Biochemist: How does a small protein grip a surface that mixes acidic side chains, small hydrophobic groups and exposed backbone? That is the problem on this bacterial ACT domain-containing protein, for our helical minibinder of 84 residues.

Target sequence: MPAISNLPTLLAAMAPVLRPGVFVFCEMPELDGPTLAELSPVVVVQEGEAVTVVVSQDVAVAHGLTFGPAMRMISLTVHSALEAVGLTAAFATALAEAGVGANVVAGSRHDHIFVPEHQAEEAMTALKALQARSRG

Starting binder: STLREELLQEAEEAVQRVLNILELAKKVKTKRFKKIVERGLETGDLEEYNRNMEDLKERIQRVKDELQNYLESEGEKIAARIAQ

Structure prediction before any mutation:
Amino acid sequence: MPAISNLPTLLAAMAPVLRPGVFVFCEMPELDGPTLAELSPVVVVQEGEAVTVVVSQDVAVAHGLTFGPAMRMISLTVHSALEAVGLTAAFATALAEAGVGANVVAGSRHDHIFVPEHQAEEAMTALKALQARSRG
Amino acid sequence: STLREELLQEAEEAVQRVLNILELAKKVKTKRFKKIVERGLETGDLEEYNRNMEDLKERIQRVKDELQNYLESEGEKIAARIAQ
């Protein structure tokens, strides 16, 4: 199936999944290939002066990294086109109205959202409600 | 009875998590130390070697601190439920 770009279709088919595990954001001055393999990050962002990695909390602790707050990862299972308009705005707005901070990462197939661990249930409820009202 | 079972399970899980993290840390820090030695032998750069050793020490200290903090936090949660 080709990627979907129609916003009403995306919202109705958006099926949020709360992934297992706790993740943290770490800033590293550099990241070499062997370290990348050992950390197995779910996200890597080269920022020029530093590298941001998102890794499981237990891995970050075992490596002795400094890291930010504990996060949970929510994936939207709908296959969204990168050029689609409005999907990010819709779910970020829904999360903001629920008081949940959202840290969004677009993948080639799916959007992923990192939220504070203590707000994961509220985030899932908000996203499911957004999907439900878009179906109706 | 259900509270007792929950608290004992939580205690067991906390210790198991610490042991799993320590096992990974041992592997990671052993590998890192060996790499620091190999690089030092390759380059002869003692300033780089000393910096890398200091970084390794700092990372090991952070492992210790995080695991201690984790156990203290879990112990406090359990203590609060015992005091009820």

Structural biologist: The site centers on the target's helix from Gln57 to His63 and the following loop, through Phe67, with Glu38 to one side. Every structure and every shift in binding here is computed, and no measurement confirms them. Each round is compared with the incumbent, the best design so far.

Biochemist: What does K29E, in the binder's first helix, do?

Structural biologist: Computed binding holds steady, so the starting design stays. Lys29 lies against target His63 and hydrogen-bonds to its backbone, whereas glutamate only grazes it. Binder Arg59 picks up a bond to that backbone, which may compensate.

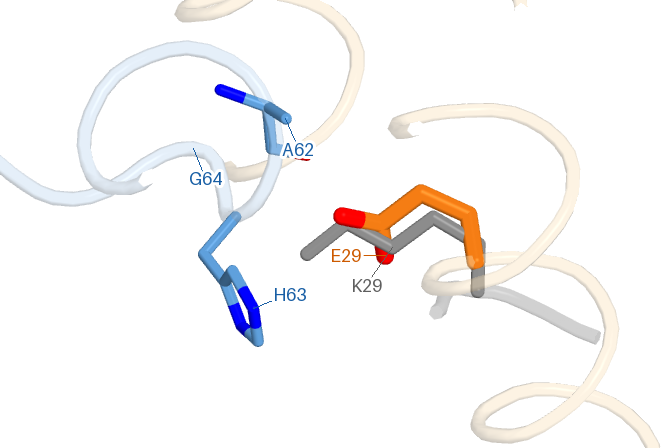
K29E near target Ala62, His63 and Gly64, with the old side chain gray, the new one orange and the target blue. Here and below, any dashes link polar atoms that lie close in one sampled model; the discussion ignores those that don't recur across predictions.

Biochemist: And V63A+E66Y, in the second helix?

Structural biologist: The pair scores above the start and becomes the incumbent. Binder residue 63 shifts its contact from target Ala62 to Val61. Tyr66 keeps the glutamate's contacts with target Val61 and Phe67 and adds a hydrogen bond to Gln57, while binder Arg59 bonds to the target's His63 backbone. A ring plausibly suits that hydrophobic patch, but this round cannot divide the credit.

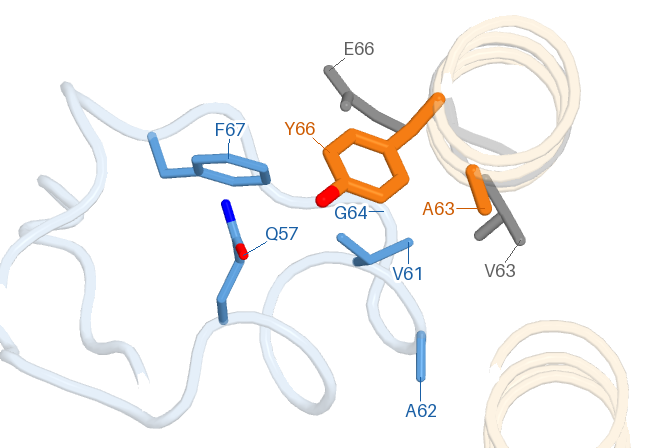
V63A+E66Y with target Gln57, Val61, Ala62, Gly64 and Phe67.

Biochemist: What about I21Y, in the first helix?

Structural biologist: By the model, it is far less likely to bind. Ile21 nestles against target Asp58, Val61 and Ala62, and with tyrosine no reliable arrangement of the complex emerges. The ring may be too bulky there.

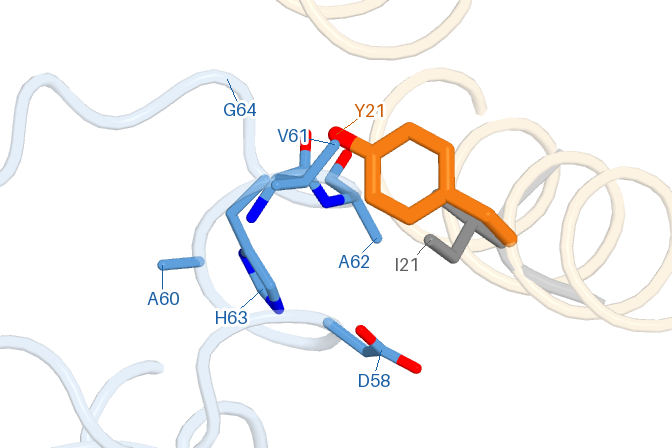
I21Y laid onto the earlier design's pose, near target Asp58, Val61 and Ala62.

Biochemist: How does A63L fare?

Structural biologist: It scores below the incumbent. Leucine touches target Val61 as alanine does, but binder Leu67 loses its hold on that valine, even as binder Arg62 gains contact with target Thr66. I infer that the longer side chain crowds the interface.

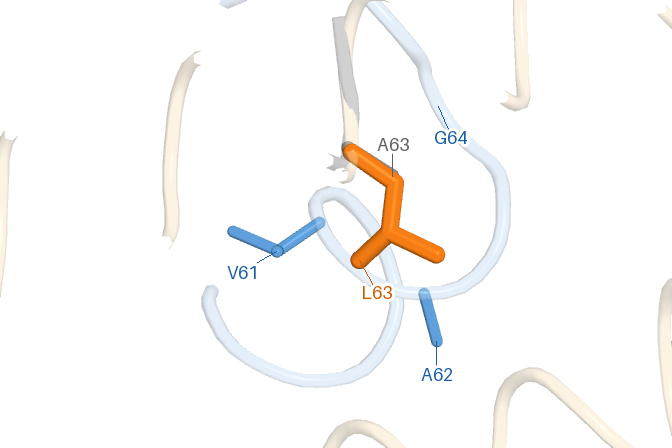
A63L beside target Val61, Ala62 and Gly64.

Biochemist: Does L24I, in the first helix, change anything?

Structural biologist: The prediction is essentially unchanged, and the incumbent stays. Leu24 rests on target Val59 and Ala62, while isoleucine reaches only Ala62. The Val59 contact seems dispensable.

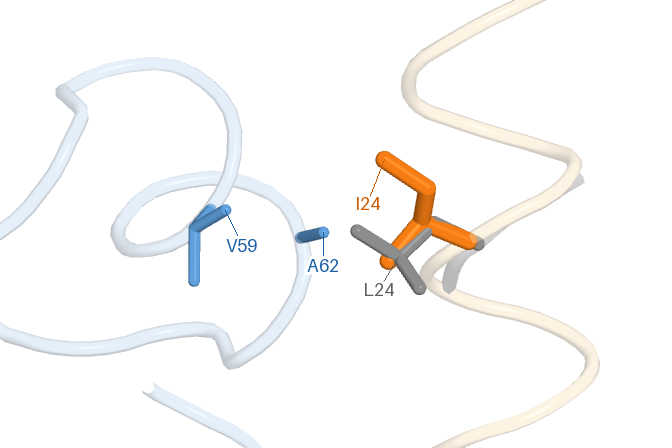
L24I with target Val59 and Ala62.

Biochemist: And L24H at the same spot?

Structural biologist: It scores level with the incumbent and is not kept. Histidine covers target Val59 and Ala62 just as leucine does, so this position apparently accepts a polar ring.

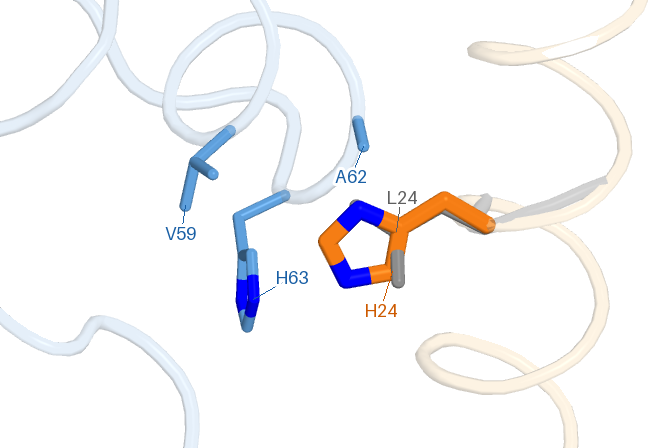
L24H near target Val59, Ala62 and His63.

Biochemist: What happens with I21M+L24K?

Structural biologist: Computed binding goes down. Met21 retains target Asp58 and Val61 but loses Ala62, and Lys24 merely brushes Asp58 and Ala62. Binder Val28 gains contact with Ala62, but Ala25 leaves it, and binder Arg17 loses its hydrogen bond to target Gln57. The flexible replacements may fit the target helix less snugly, though neither can be blamed alone.

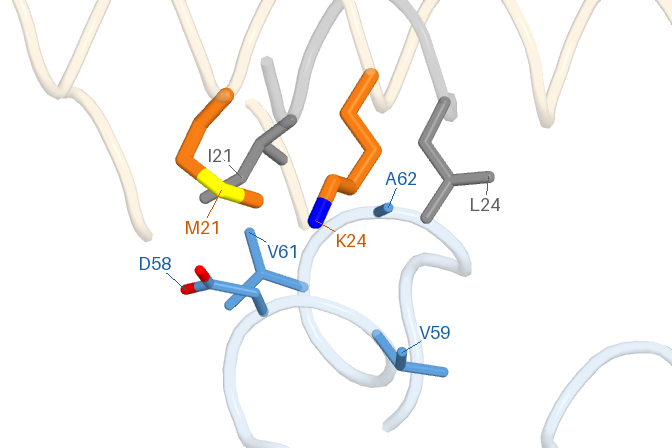
I21M+L24K with target Asp58, Val59, Val61 and Ala62.

Biochemist: Where does K29M land?

Structural biologist: Above the incumbent in the prediction, and it is carried forward. Lys29 here offers only a hydrogen bond to the target's His63 backbone, and methionine instead lies against that histidine. An uncharged chain may cover it without the cost of stripping water from a charge.

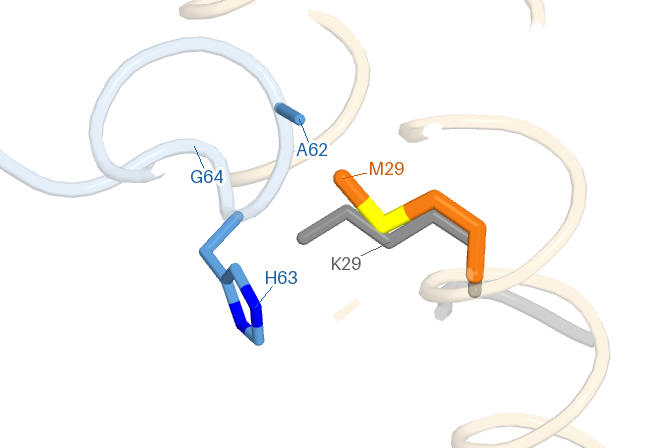
K29M beside target Ala62, His63 and Gly64.

Biochemist: What does A63R do?

Structural biologist: The model finds it less likely to bind. Alanine only skims target Val61 and Gly64 in this incumbent, while arginine presses on Val61 and Ala62 and hydrogen-bonds to the Ala62 backbone. Those gains don't explain the drop; fitting a long, charged chain there may cost more than it returns.

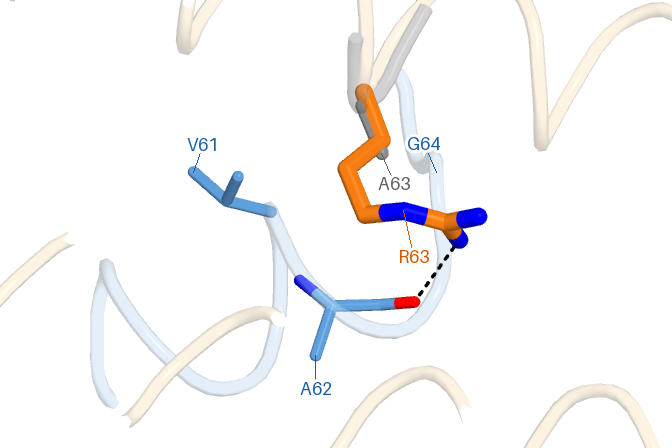
A63R with target Val61, Ala62 and Gly64.

Biochemist: How about R59H+Y66H, both in the second helix?

Structural biologist: Computed binding falls sharply. His59 trades arginine's bond to the target's His63 backbone for bonds to the Ala62 and Gly64 backbone. His66 stays on target Val61 and Phe67 but loses the Gln57 bond. Packing also disappears between binder Met29 and target His63, binder Lys31 and target Glu38, and binder Arg62 and target Gly64. The interface seems to loosen broadly, through either substitution or both.

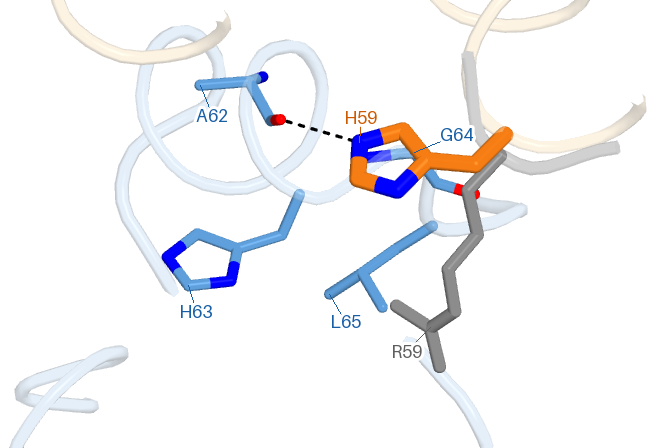
R59H near target Ala62, His63, Gly64 and Leu65.

Biochemist: And R59E+Y66L?

Structural biologist: That pair scores far below the incumbent. No dependable pose is predicted, so the new contacts are unknown. Glutamate cannot donate arginine's hydrogen bond to the target's His63 backbone, and leucine lacks tyrosine's hydroxyl for target Gln57. Either could matter.

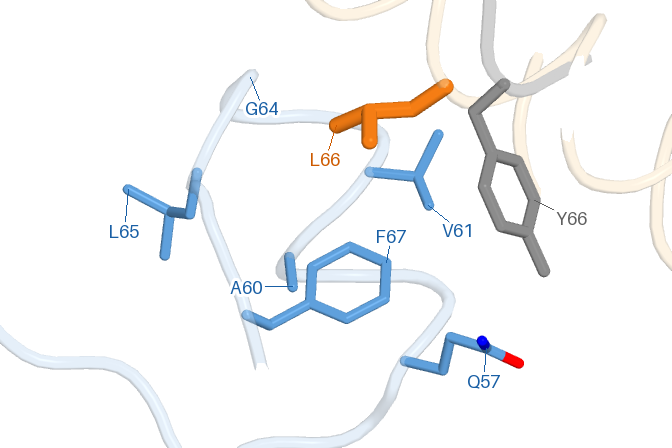
Y66L with target Gln57, Val61 and Phe67.

Biochemist: What does R59W do by itself?

Structural biologist: Computed binding drops steeply, again without a trustworthy pose. Arg59 lies over target Gly64 and bonds to the His63 backbone. A slender, flexible donor probably suits this end of the helix, where backbone carbonyls tend to be exposed, better than a rigid ring.

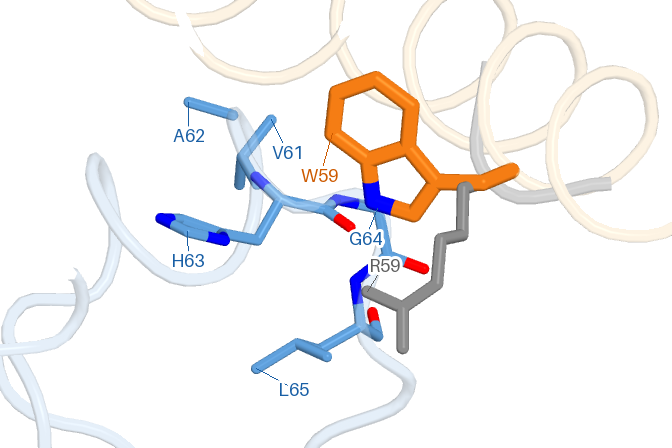
R59W laid onto the earlier design's pose, near target His63, Gly64 and Leu65.

Biochemist: And Y66L by itself?

Structural biologist: It scores below the incumbent. Leucine still meets target Val61 and Phe67, but the Gln57 bond goes, and binder Arg62 comes away from packing on target Gly64. The loss is milder than with R59E+Y66L, suggesting that Glu59 added damage there.

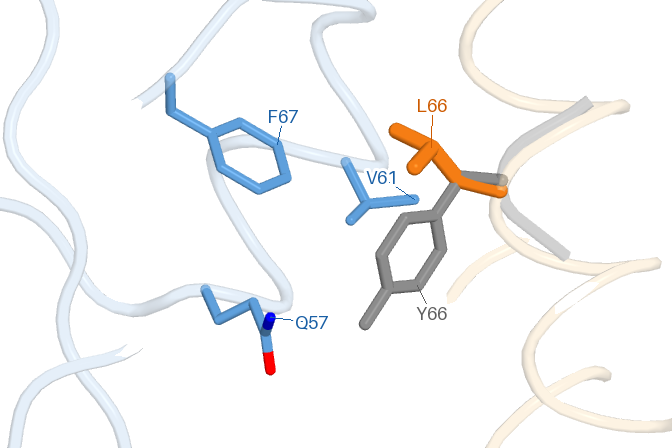
Y66L beside target Gln57, Val61 and Phe67.

Biochemist: What about Y66W?

Structural biologist: Computed binding goes up, making this the incumbent. Tryptophan gives up the hydrogen bond to target Gln57 and lies against that residue instead, as well as Val61 and Phe67. So the bond is not essential, and a broad aromatic surface seems to be what this patch rewards.

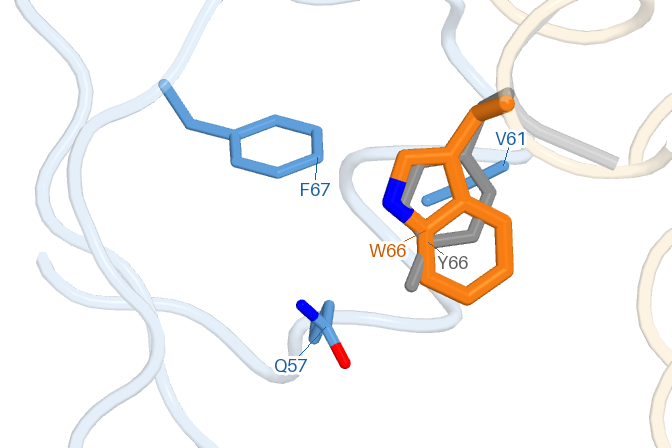
Y66W with target Gln57, Val61 and Phe67.

Biochemist: How does A25S, in the first helix, compare?

Structural biologist: It ties in the prediction, so alanine stays. Serine keeps the contact with target Ala62 and adds a hydrogen bond to its backbone. That bond may only repay the water the hydroxyl gives up.

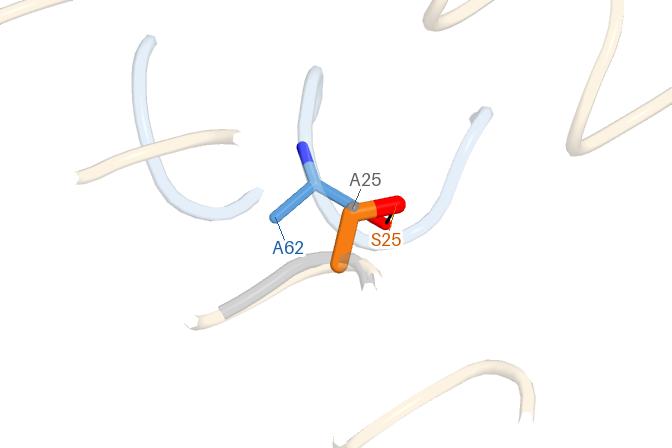
A25S beside target Ala62.

Biochemist: And I21H+K31H, in that same helix?

Structural biologist: The pair is much less likely to bind, by the model. His21 keeps target Asp58 but loses Val61 and Ala62, and His31 forfeits lysine's salt bridge to target Glu38. Binder Arg32 forms a bridge instead, Val28 reaches target Ala62, and Leu24 slides from target Val59 to Asp58, while binder Arg62 leaves target Thr66. Lost hydrophobic packing is a plausible cause, but the substitutions are not separated.

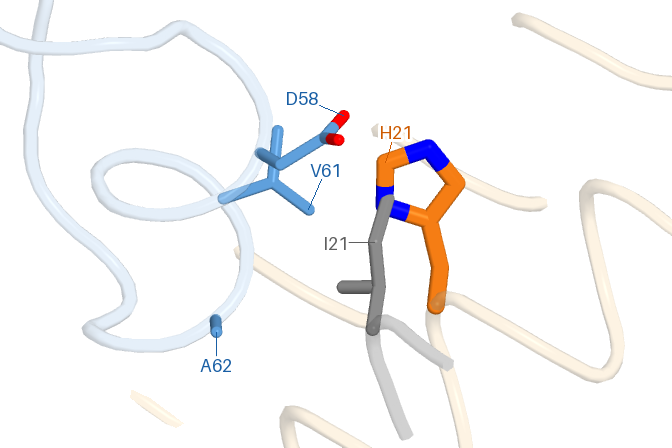
I21H with target Asp58, Val61 and Ala62.

Biochemist: What does A63W give?

Structural biologist: A large fall in computed binding. Tryptophan touches target Val61, as alanine does, but binder Leu67 loses that valine and binder Lys31 no longer nestles against target Glu38. The bulk probably wedges the surfaces apart.

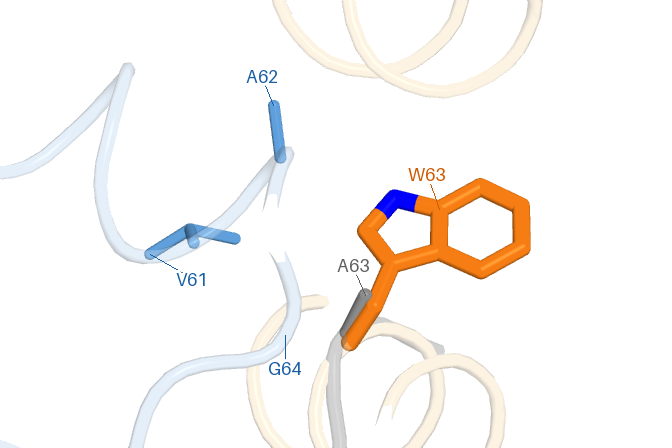
A63W near target Val61, Ala62 and Gly64.

Biochemist: And A63V, which restores the original residue?

Structural biologist: It scores about even with the incumbent, so alanine remains. Valine trades alanine's contact with target Val61 for glancing ones with Val61, Ala62 and Gly64. Binder Trp66 loses target Phe67 and binder Leu67 loses Val61, with no evident penalty. The tie hints that E66Y drove the earlier paired gain, although the background differs.

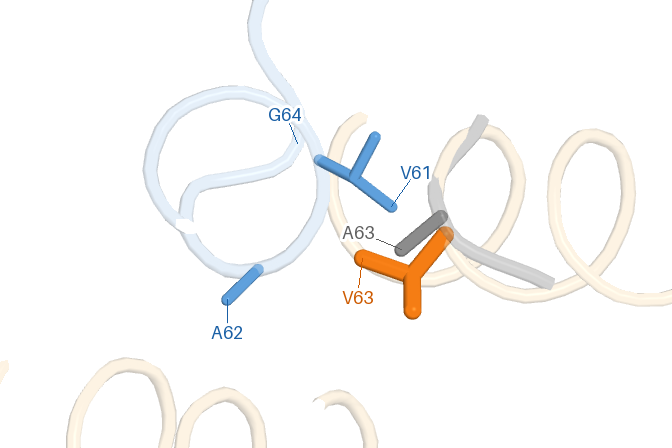
A63V beside target Val61, Ala62 and Gly64.

Biochemist: Which design comes out best overall?

Structural biologist: The one carrying K29M+V63A+E66W relative to the start. It scores far above the starting binder, with a confidently predicted interface.

Final binder: STLREELLQEAEEAVQRVLNILELAKKVMTKRFKKIVERGLETGDLEEYNRNMEDLKERIQRAKDWLQNYLESEGEKIAARIAQ

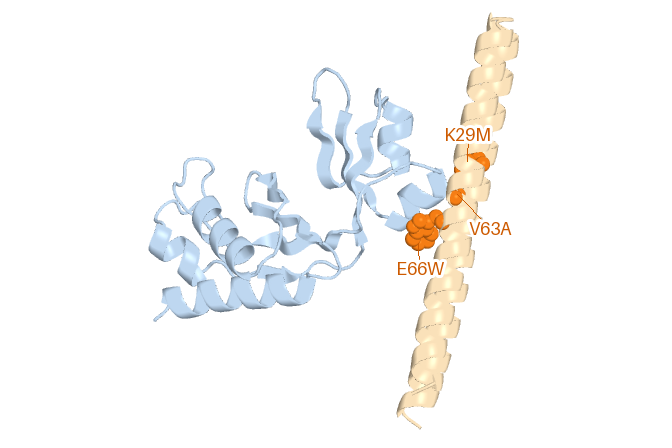
The whole final complex, with the target pale blue, the binder pale orange and the side chains that differ from the start as orange spheres.

Biochemist: So what does this target want from a binder?

Structural biologist: The predictions favor close hydrophobic packing around target Val61 and Ala62, bordered by polar contacts. On the binder, that means isoleucine at 21, a broad aromatic at 66 spanning target Gln57, Val61 and Phe67, and methionine at 29 against target His63. Position 63 does best small, as alanine or valine, and Arg59 is worth keeping for its reach to the target backbone.

Binder Arg17 pairs with target Asp58, binder Lys31 and Lys35 with target Glu38, and binder Arg62 bonds to the target's Gly64 backbone, though none is changed alone. Binder position 24 tolerates isoleucine or histidine, and 25 tolerates serine. The predictions disfavor rings at binder positions 21 and 59, leucine at 66, and anything long or bulky at 63, even when it adds a hydrogen bond.